# Fitting a minibinder to the helix and strands of KLTH0G17842p

A glutamine projects from a helix of the target, KLTH0G17842p from Lachancea, and the first helix of a 76-residue minibinder lies across it. The binder's second helix covers a hydrophobic patch extending onto the neighboring strands. All structures and effects on binding described here are computed predictions, not measurements.

Target sequence: MKNDVDAAISSRSTRPKKMDASEHPSHSGGQLLYLNAETGLEASDSPGCFQYIADKVLPSLLGELDLPKCYVRYLSKNTKIEEYVADLASQFADNKALVLYSYGSHVQKAVTIIELAKRRIAVETPGAGLDHRNKLSRFVNIVPGRNELLERKINVPILVALITRKTDAPLR

Starting binder: NEELNDFFDPFIESADLLSEEAIELLIEIILTYFLPDDEQEEFKKDIKKAMKKYKGNKKAMKVLKKLLKKLEKKMQ

A model of the two together, with the target as the first chain:
């Protein structure tokens, strides 16, 4: 038998894998809600939160998208700005409507990337008008209060940016 | 508020890259979403501290002054 089985004396017998706290987000300091529904996510789970926004938040805010004509892309603080800017400008030049989303602390860098992408589009796609709209939503992070059992609700912003050609722009 | 701090510092540091419209969007996000009412006085002190830190950076100072003005109006 292996030492890893031996090393599990206290964890195996005392803290089983089904222990409620260590394996579940509910044991951490907070749970994200969207429109009062539990997401099962923590704000620190960027891949999970970005996926949730794509699956649940975008349909809630935008309704049906004509996906073949859209480029749907999350923007995070973990990717080099120039790579995002070049990708977005290329997709816009390929006649895609840009559907960009970010949340929480990622939003600051997302706005910077959008600004730089708009400048690059203006240079590389001459004569095309650009329409830019923003939609804001939020997660609500429910965390325990410091002094009591009273919960605190902390907003976590969600930004959805729509960048389209004015000739393709929908009604307002 | 750790998420607000993670947002605020990079925002001020990147102010030179932002249009006025983008700056106003980020200020609104801070004041409407990130900042709880019971942390407004502490954040006001953080803004003033940042104004000392970024003294000499014209764009950062413009952003910080606008943020402080809007926060003070919200606190009325």
């Amino acid at each position: 038998m292996k030492n890893d089985v031996d090393a599990a004396i206290s964890s195996r017998s005392t803290r089983p894998k089904k222990m409620d706290a260590s394996e579940h987000p509910s044991h951490s300091g907070g749970q994200l809600l969207y429109l009062n529904a539990e997401t099962g996510l923590e704000a620190s789970d960027s891949p999970g939160c970005f996926q949730y926004i794509a699956d649940k938040v975008l349909p809630s805010l935008l309704g049906e998208l004509d996906l073949p004509k859209c480029y749907v892309r999350y923007l995070s603080k973990n990717t080099k700005i120039e790579e995002y800017v070049a990708d977005l400008a290329s997709q816009f030049a390929d006649n895609k409507a840009l559907v960009l989303y970010s949340y929480g602390s990622h939003v600051q860098k997302a706005v910077t990337i959008i600004e730089l992408a708009k400048r690059r589009i203006a240079v590389e796609t001459p004569g095309a008008g650009l329409d830019h709209r923003n939609k804001l939503s939020r997660f609500v992070n429910i965390v325990p209060g410091r002094n009591e059992l009273l919960e605190r609700k902390i907003n976590v912003p969600i930004l959805v940016a729509l960048i389209t050609r004015k000739t393709d722009a929908p009604l307002r | 508020n750790e998420e607000l701090n993670d947002f605020f510092d990079p925002f001020i540091e990147s102010a030179d890259l932002l249009s006025e419209e983008a700056i106003e969007l980020l200020i609104e996000i801070i004041l409407t979403y990130f900042l709880p009412d019971d942390e407004q006085e502490e954040f006001k002190k953080d803004i003033k501290k940042a104004m000392k830190k970024y003294k000499g950076n014209k764009k950062a100072m413009k952003v910080l002054k606008k943020l402080l003005k809007k926060l003070e109006k919200k606190m009325q």

That glutamine is Q108. Each round applies one or two swaps to the incumbent, meaning the best design so far, and is judged against it.

## The helical face and the loop after helix 2

Round 1 combines F11L and L26A. Binder F11 only grazes target Q108, while L26, on helix 2, rests against target V111. The pair is expected to hurt and is dropped. L11 still brushes Q108, but A26 has no lasting contact, although binder L25 picks up target N134. Alanine is probably too short to cover V111, though F11L may share the blame.

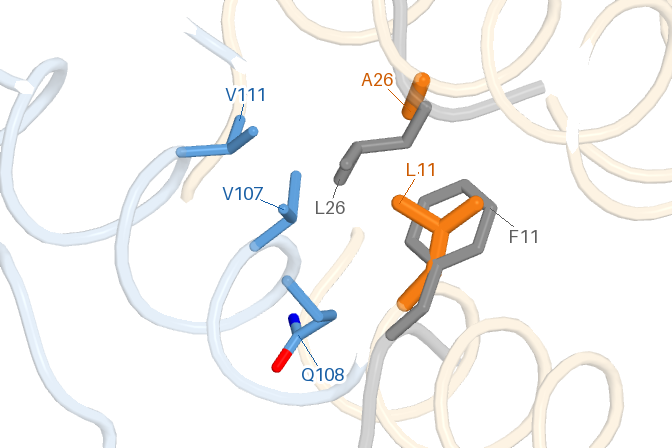
L26A and F11L near target V107, Q108 and V111, with old side chains gray, new ones orange and target residues blue. Only one of the repeated predictions is pictured each time, with dashes for its possible hydrogen bonds; the text goes by what most predictions agree on, which may be fewer bonds.

Round 2 tries L17E and F34M. Binder L17 hydrogen-bonds through its backbone to target R119, and F34 sits against target G104 and P157. Together they are predicted to be harmless, without unseating the incumbent. E17 keeps the bond, which needs no particular side chain. M34 holds P157 but gives up G104, suggesting some tolerance for another hydrophobic residue here.

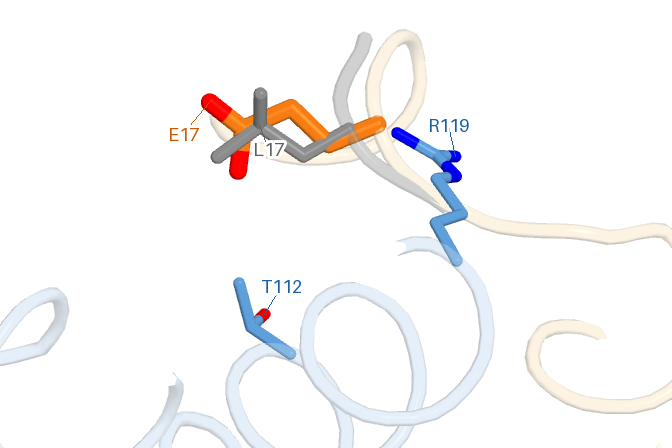
L17E with target T112 and R119.

Round 3 is L35E, at a binder loop residue with no consistent target contact. This swap is expected to reduce affinity sharply. E35 just reaches target N155 and the binder shifts: its L18 gains target E115, but its P10 leaves Q108 and its Y33 leaves target L136. Perhaps the leucine supports the binder's own fold in a way a charged residue cannot.

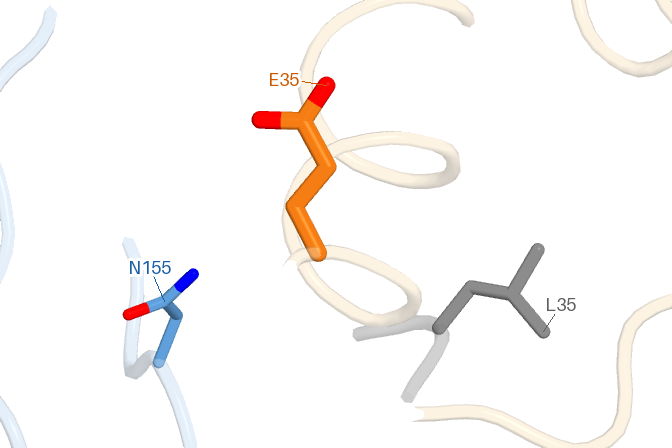
L35E beside target N155, with the old binder overlaid on the new pose.

In round 4, L26W replaces the binder leucine lying against target V111. Tryptophan is predicted to be very harmful. No reliable bound arrangement emerges, so its contacts are unknown. A reasonable guess is that the rigid indole is too large for the space against the target helix.

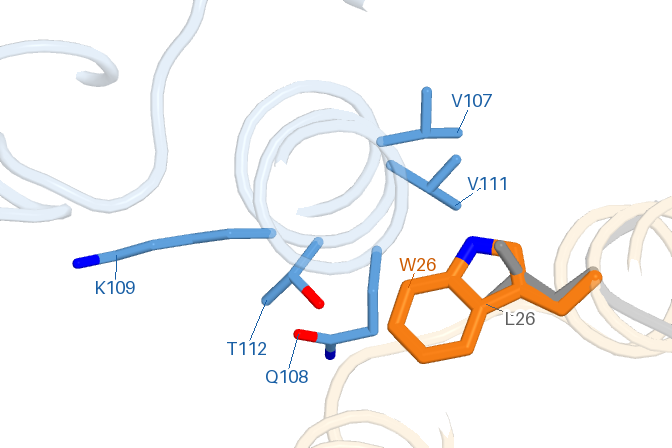
L26W laid onto the earlier design's pose, with target V107, Q108, K109, V111 and T112.

Round 5 pairs P10L with L25N. Binder P10 touches target Q108 and makes a backbone hydrogen bond to it, while L25 covers target L136. The combination is expected to hurt badly, leaving the starting design as incumbent. Again, the binder cannot be placed with confidence. A polar asparagine may suit L136 poorly, or leucine may crowd Q108, but the two effects cannot be separated.

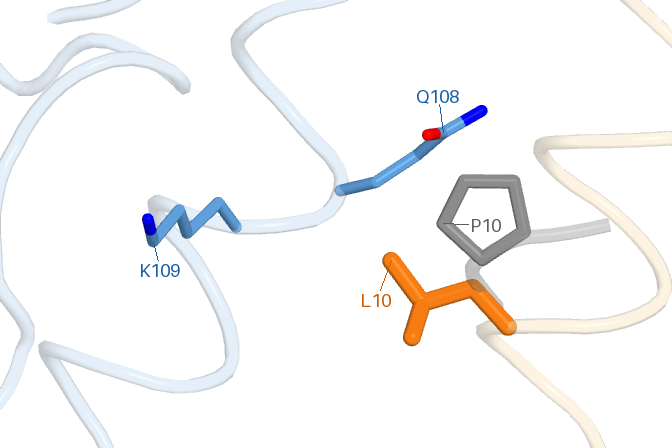
P10L with target Q108 and K109.

## Around target Q108, R152 and E115

Round 6 tests P10G alone, at the same proline against target Q108. Glycine is expected to enhance affinity, and this variant becomes the incumbent. G10 loses the packing but keeps the backbone bond. Elsewhere, binder F7 gains contact with target S105, and binder Y33 with target S137. Glycine usually destabilizes helices, but here removing the rigid proline ring may let the binder settle more closely.

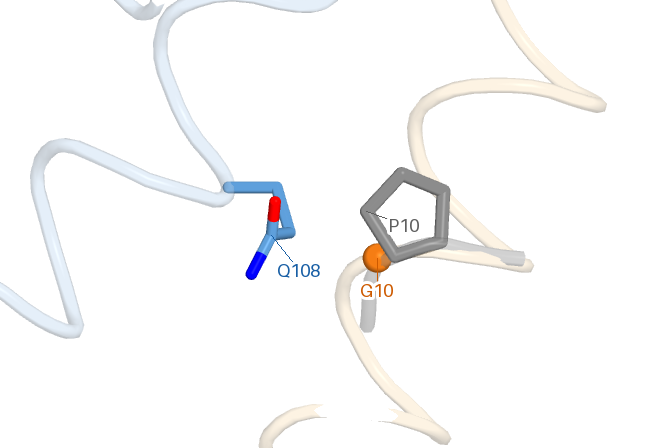
P10G next to target Q108.

Round 7 revisits F11L, now with P36E. Binder F11 lightly touches target Q108, as loop residue P36 does target R152. The swaps are predicted to be harmful and are discarded. E36 forms a salt bridge with R152, and helix 2 gains contacts with target L159 and N155. However, binder E3 and F7 lose target S105, and Y33 loses target S137. The new charge pair apparently fails to cover the cost, which either swap could cause.

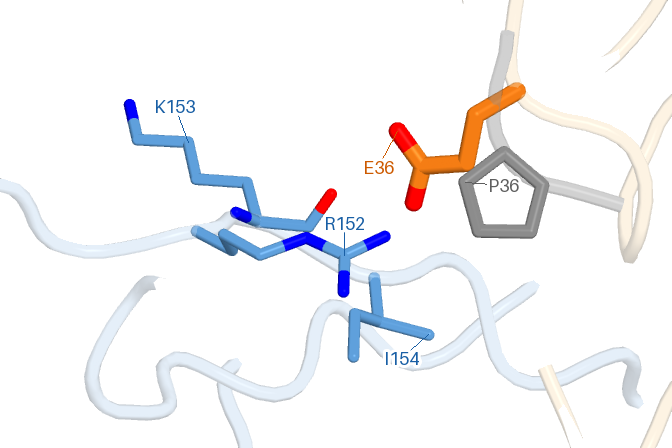
P36E with target R152, K153 and I154.

Round 8 brings A22P and E39A. Binder A22 nestles against target E115, and E39 forms a salt bridge with target R152. This pair is expected to reduce affinity, so the incumbent stays. P22 still touches E115, but binder S19 loses its backbone bond to that glutamate, and A39 makes no stable contact. Proline may distort the start of helix 2, and the missing salt bridge is an equally plausible cause.

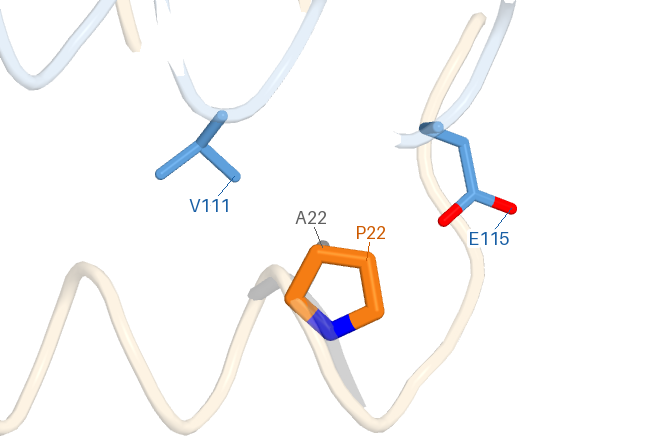
A22P with target V111 and E115.

## Helix 2 on the hydrophobic patch

Round 9 makes L26F and I29M. Binder L26 contacts target V111, while I29 lies on target L136 and P157. A large loss of affinity is predicted. F26 reaches Q108 as well as V111, and M29 trades P157 for target V107. Meanwhile, binder E3 and F7 come off target S105, and F34 comes off target G104. Extra bulk in the middle may pry away neighboring parts of the interface, which would fit the result for L26W.

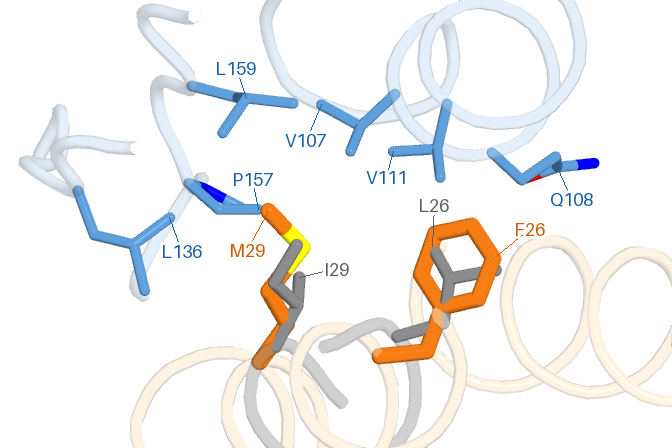
I29M and L26F among target V107, Q108, V111, L136, P157 and L159.

Round 10 couples I29F, again over target L136 and P157, with T32H, where the threonine skims target N155. These swaps are expected to hurt a great deal, and neither is kept. F29 adds target V107, H32 remains marginal, and helix 1 gains contacts with target T112 and L116. Yet binder Y33 loses target L136 and S137, and F7 loses target S105. The new phenyl ring may displace Y33, although histidine's part is unresolved.

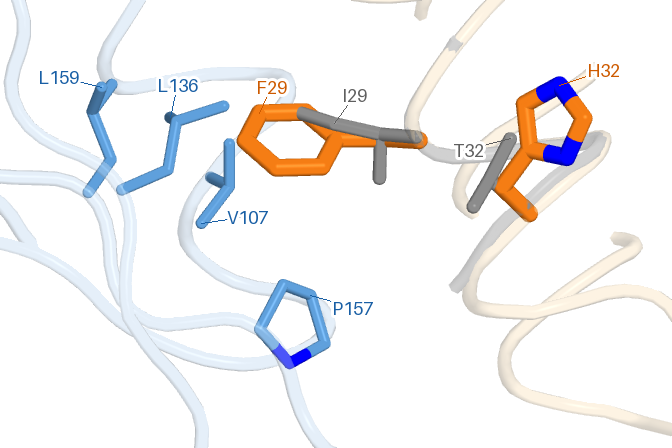
I29F and T32H with target V107, L136, P157 and L159, the old binder superimposed on the new pose.

## The polar rim and positions beyond it

Round 11 is D9N, removing a charge from a helix 1 residue with no regular partner on the target. Affinity is expected to stay about the same, and the incumbent remains. N9 finds no partner either. Binder E28 now touches target L136, to little apparent effect.

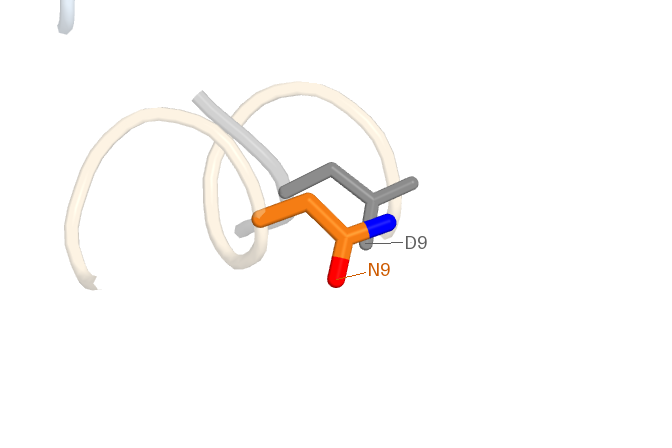
D9N, with no target residue near enough to draw.

Round 12 changes the loop between binder helices 1 and 2 with L18R and S19H. L18 leans on target T112, and S19 hydrogen-bonds to target E115 through both backbone and side chain. The pair is predicted to be severely harmful. R18 bonds to T112 and the backbone of Q108, while H19 merely rests on E115. The binder shifts, gaining target L159 and N155 but losing S105 and the bond from its own G10 to Q108. The small serine probably helps pin this loop, though the long arginine could also force the move.

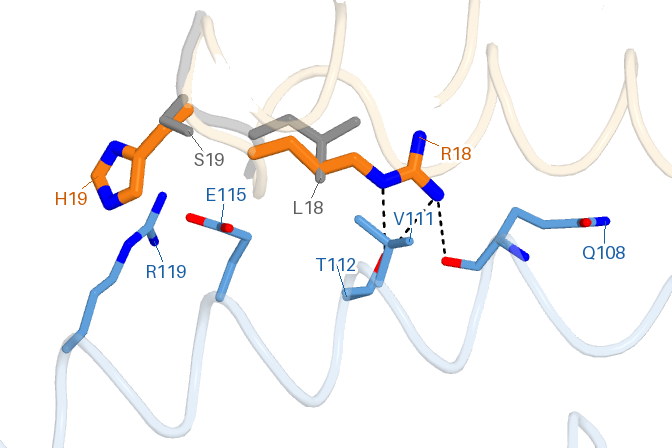
S19H and L18R with target Q108, V111, T112, E115 and R119.

Round 13 tries L71V in binder helix 4, where the leucine has no persistent target contact. The swap is predicted to be neutral and is not retained. V71 also stays clear of the target. Some contacts come and go elsewhere, including those to target S105, for no evident reason.

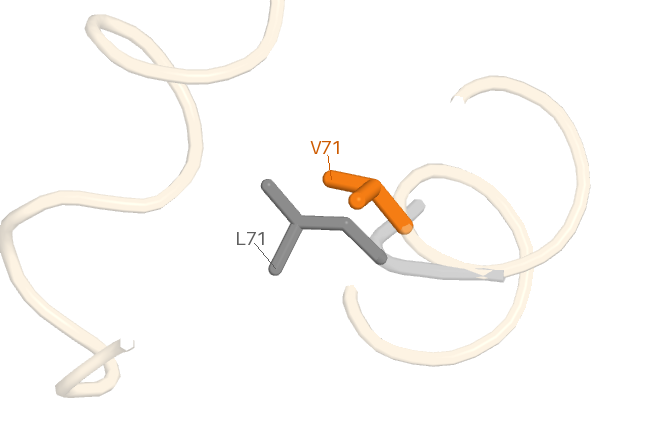
L71V, with no target residue within drawing range.

Round 14 combines S14D and E21R. Binder S14 hydrogen-bonds to target Q108, while E21, early in helix 2, has no settled contact. The pair is expected to help, and both swaps join P10G in the new incumbent. D14 still bonds to Q108, adds a hydrogen bond and packing with target T112, and forms a salt bridge with target K109. R21 lies against target H132 and bonds to its backbone, despite the nearby positive charge of target K118. Aspartate seems well matched to its ring of hydrogen-bond donors, and arginine has the reach to find the strand, but neither can be credited alone.

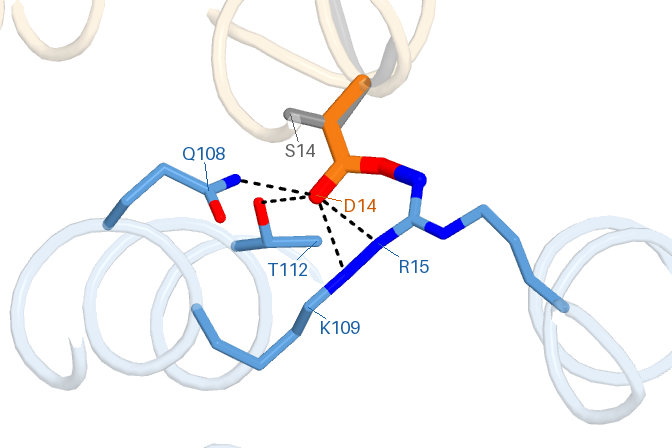
S14D with target R15, Q108, K109 and T112, the old binder overlaid on the new pose.

Round 15 is P36A, at the binder loop proline that brushes target R152. It is expected neither to help nor to hurt, so the proline stays. A36 touches R152 just as lightly, and binder Y33 gains a backbone bond to target N155. The ring seems dispensable, which suggests that round 7 suffered from the glutamate or from F11L.

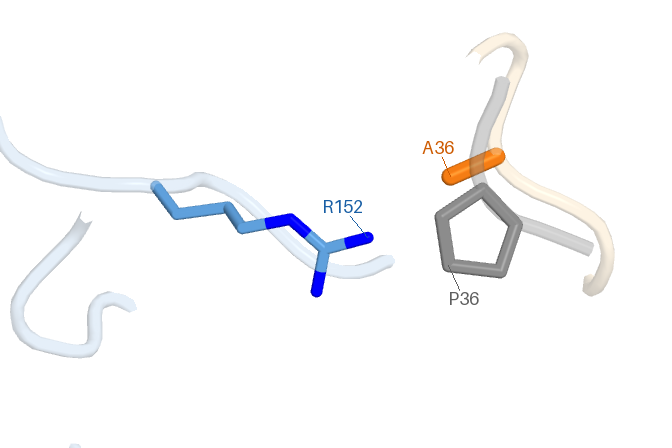
P36A beside target R152.

## The whole interface

The best design is the one from round 14, carrying P10G, S14D and E21R. It is predicted to bind far better than the start, with a confidently modelled interface.

Final binder: NEELNDFFDGFIEDADLLSERAIELLIEIILTYFLPDDEQEEFKKDIKKAMKKYKGNKKAMKVLKKLLKKLEKKMQ

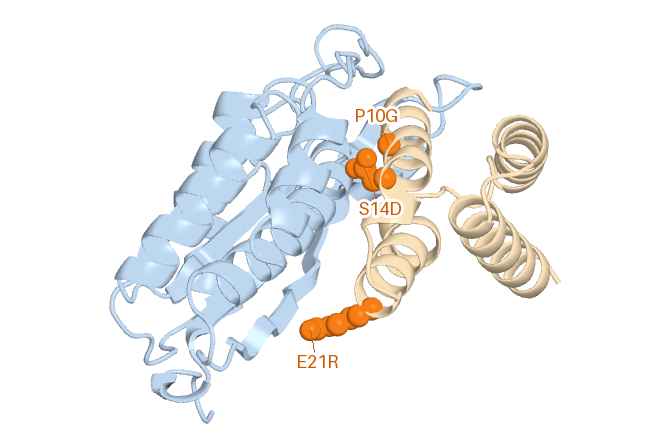
The final complex, with the target pale blue, the binder pale orange and side chains that differ from the start as orange spheres.

Along the target helix, the predictions favor binder F7 against S105, V107 and Q108, glycine at binder position 10, and an aspartate at 14 facing Q108, K109 and T112. That aspartate is supported only together with binder R21. The favored design also keeps a small hydrogen-bonding serine at 19 for target E115, and acidic D38 and E39 for target R152.

On the hydrophobic patch, they favor medium aliphatic side chains at binder positions 25, 26 and 29, covering target L136, V111 and P157, with binder Y33 and a hydrophobic residue at 34 alongside. The clearest things to avoid are tryptophan at 26 and glutamate at 35. Paired swaps also caution against shrinking 26, putting phenylalanine at 26 or 29, making 25 polar, or placing large polar residues at 18 and 19. An added contact is not enough if the rest of the binder has to come loose to make it.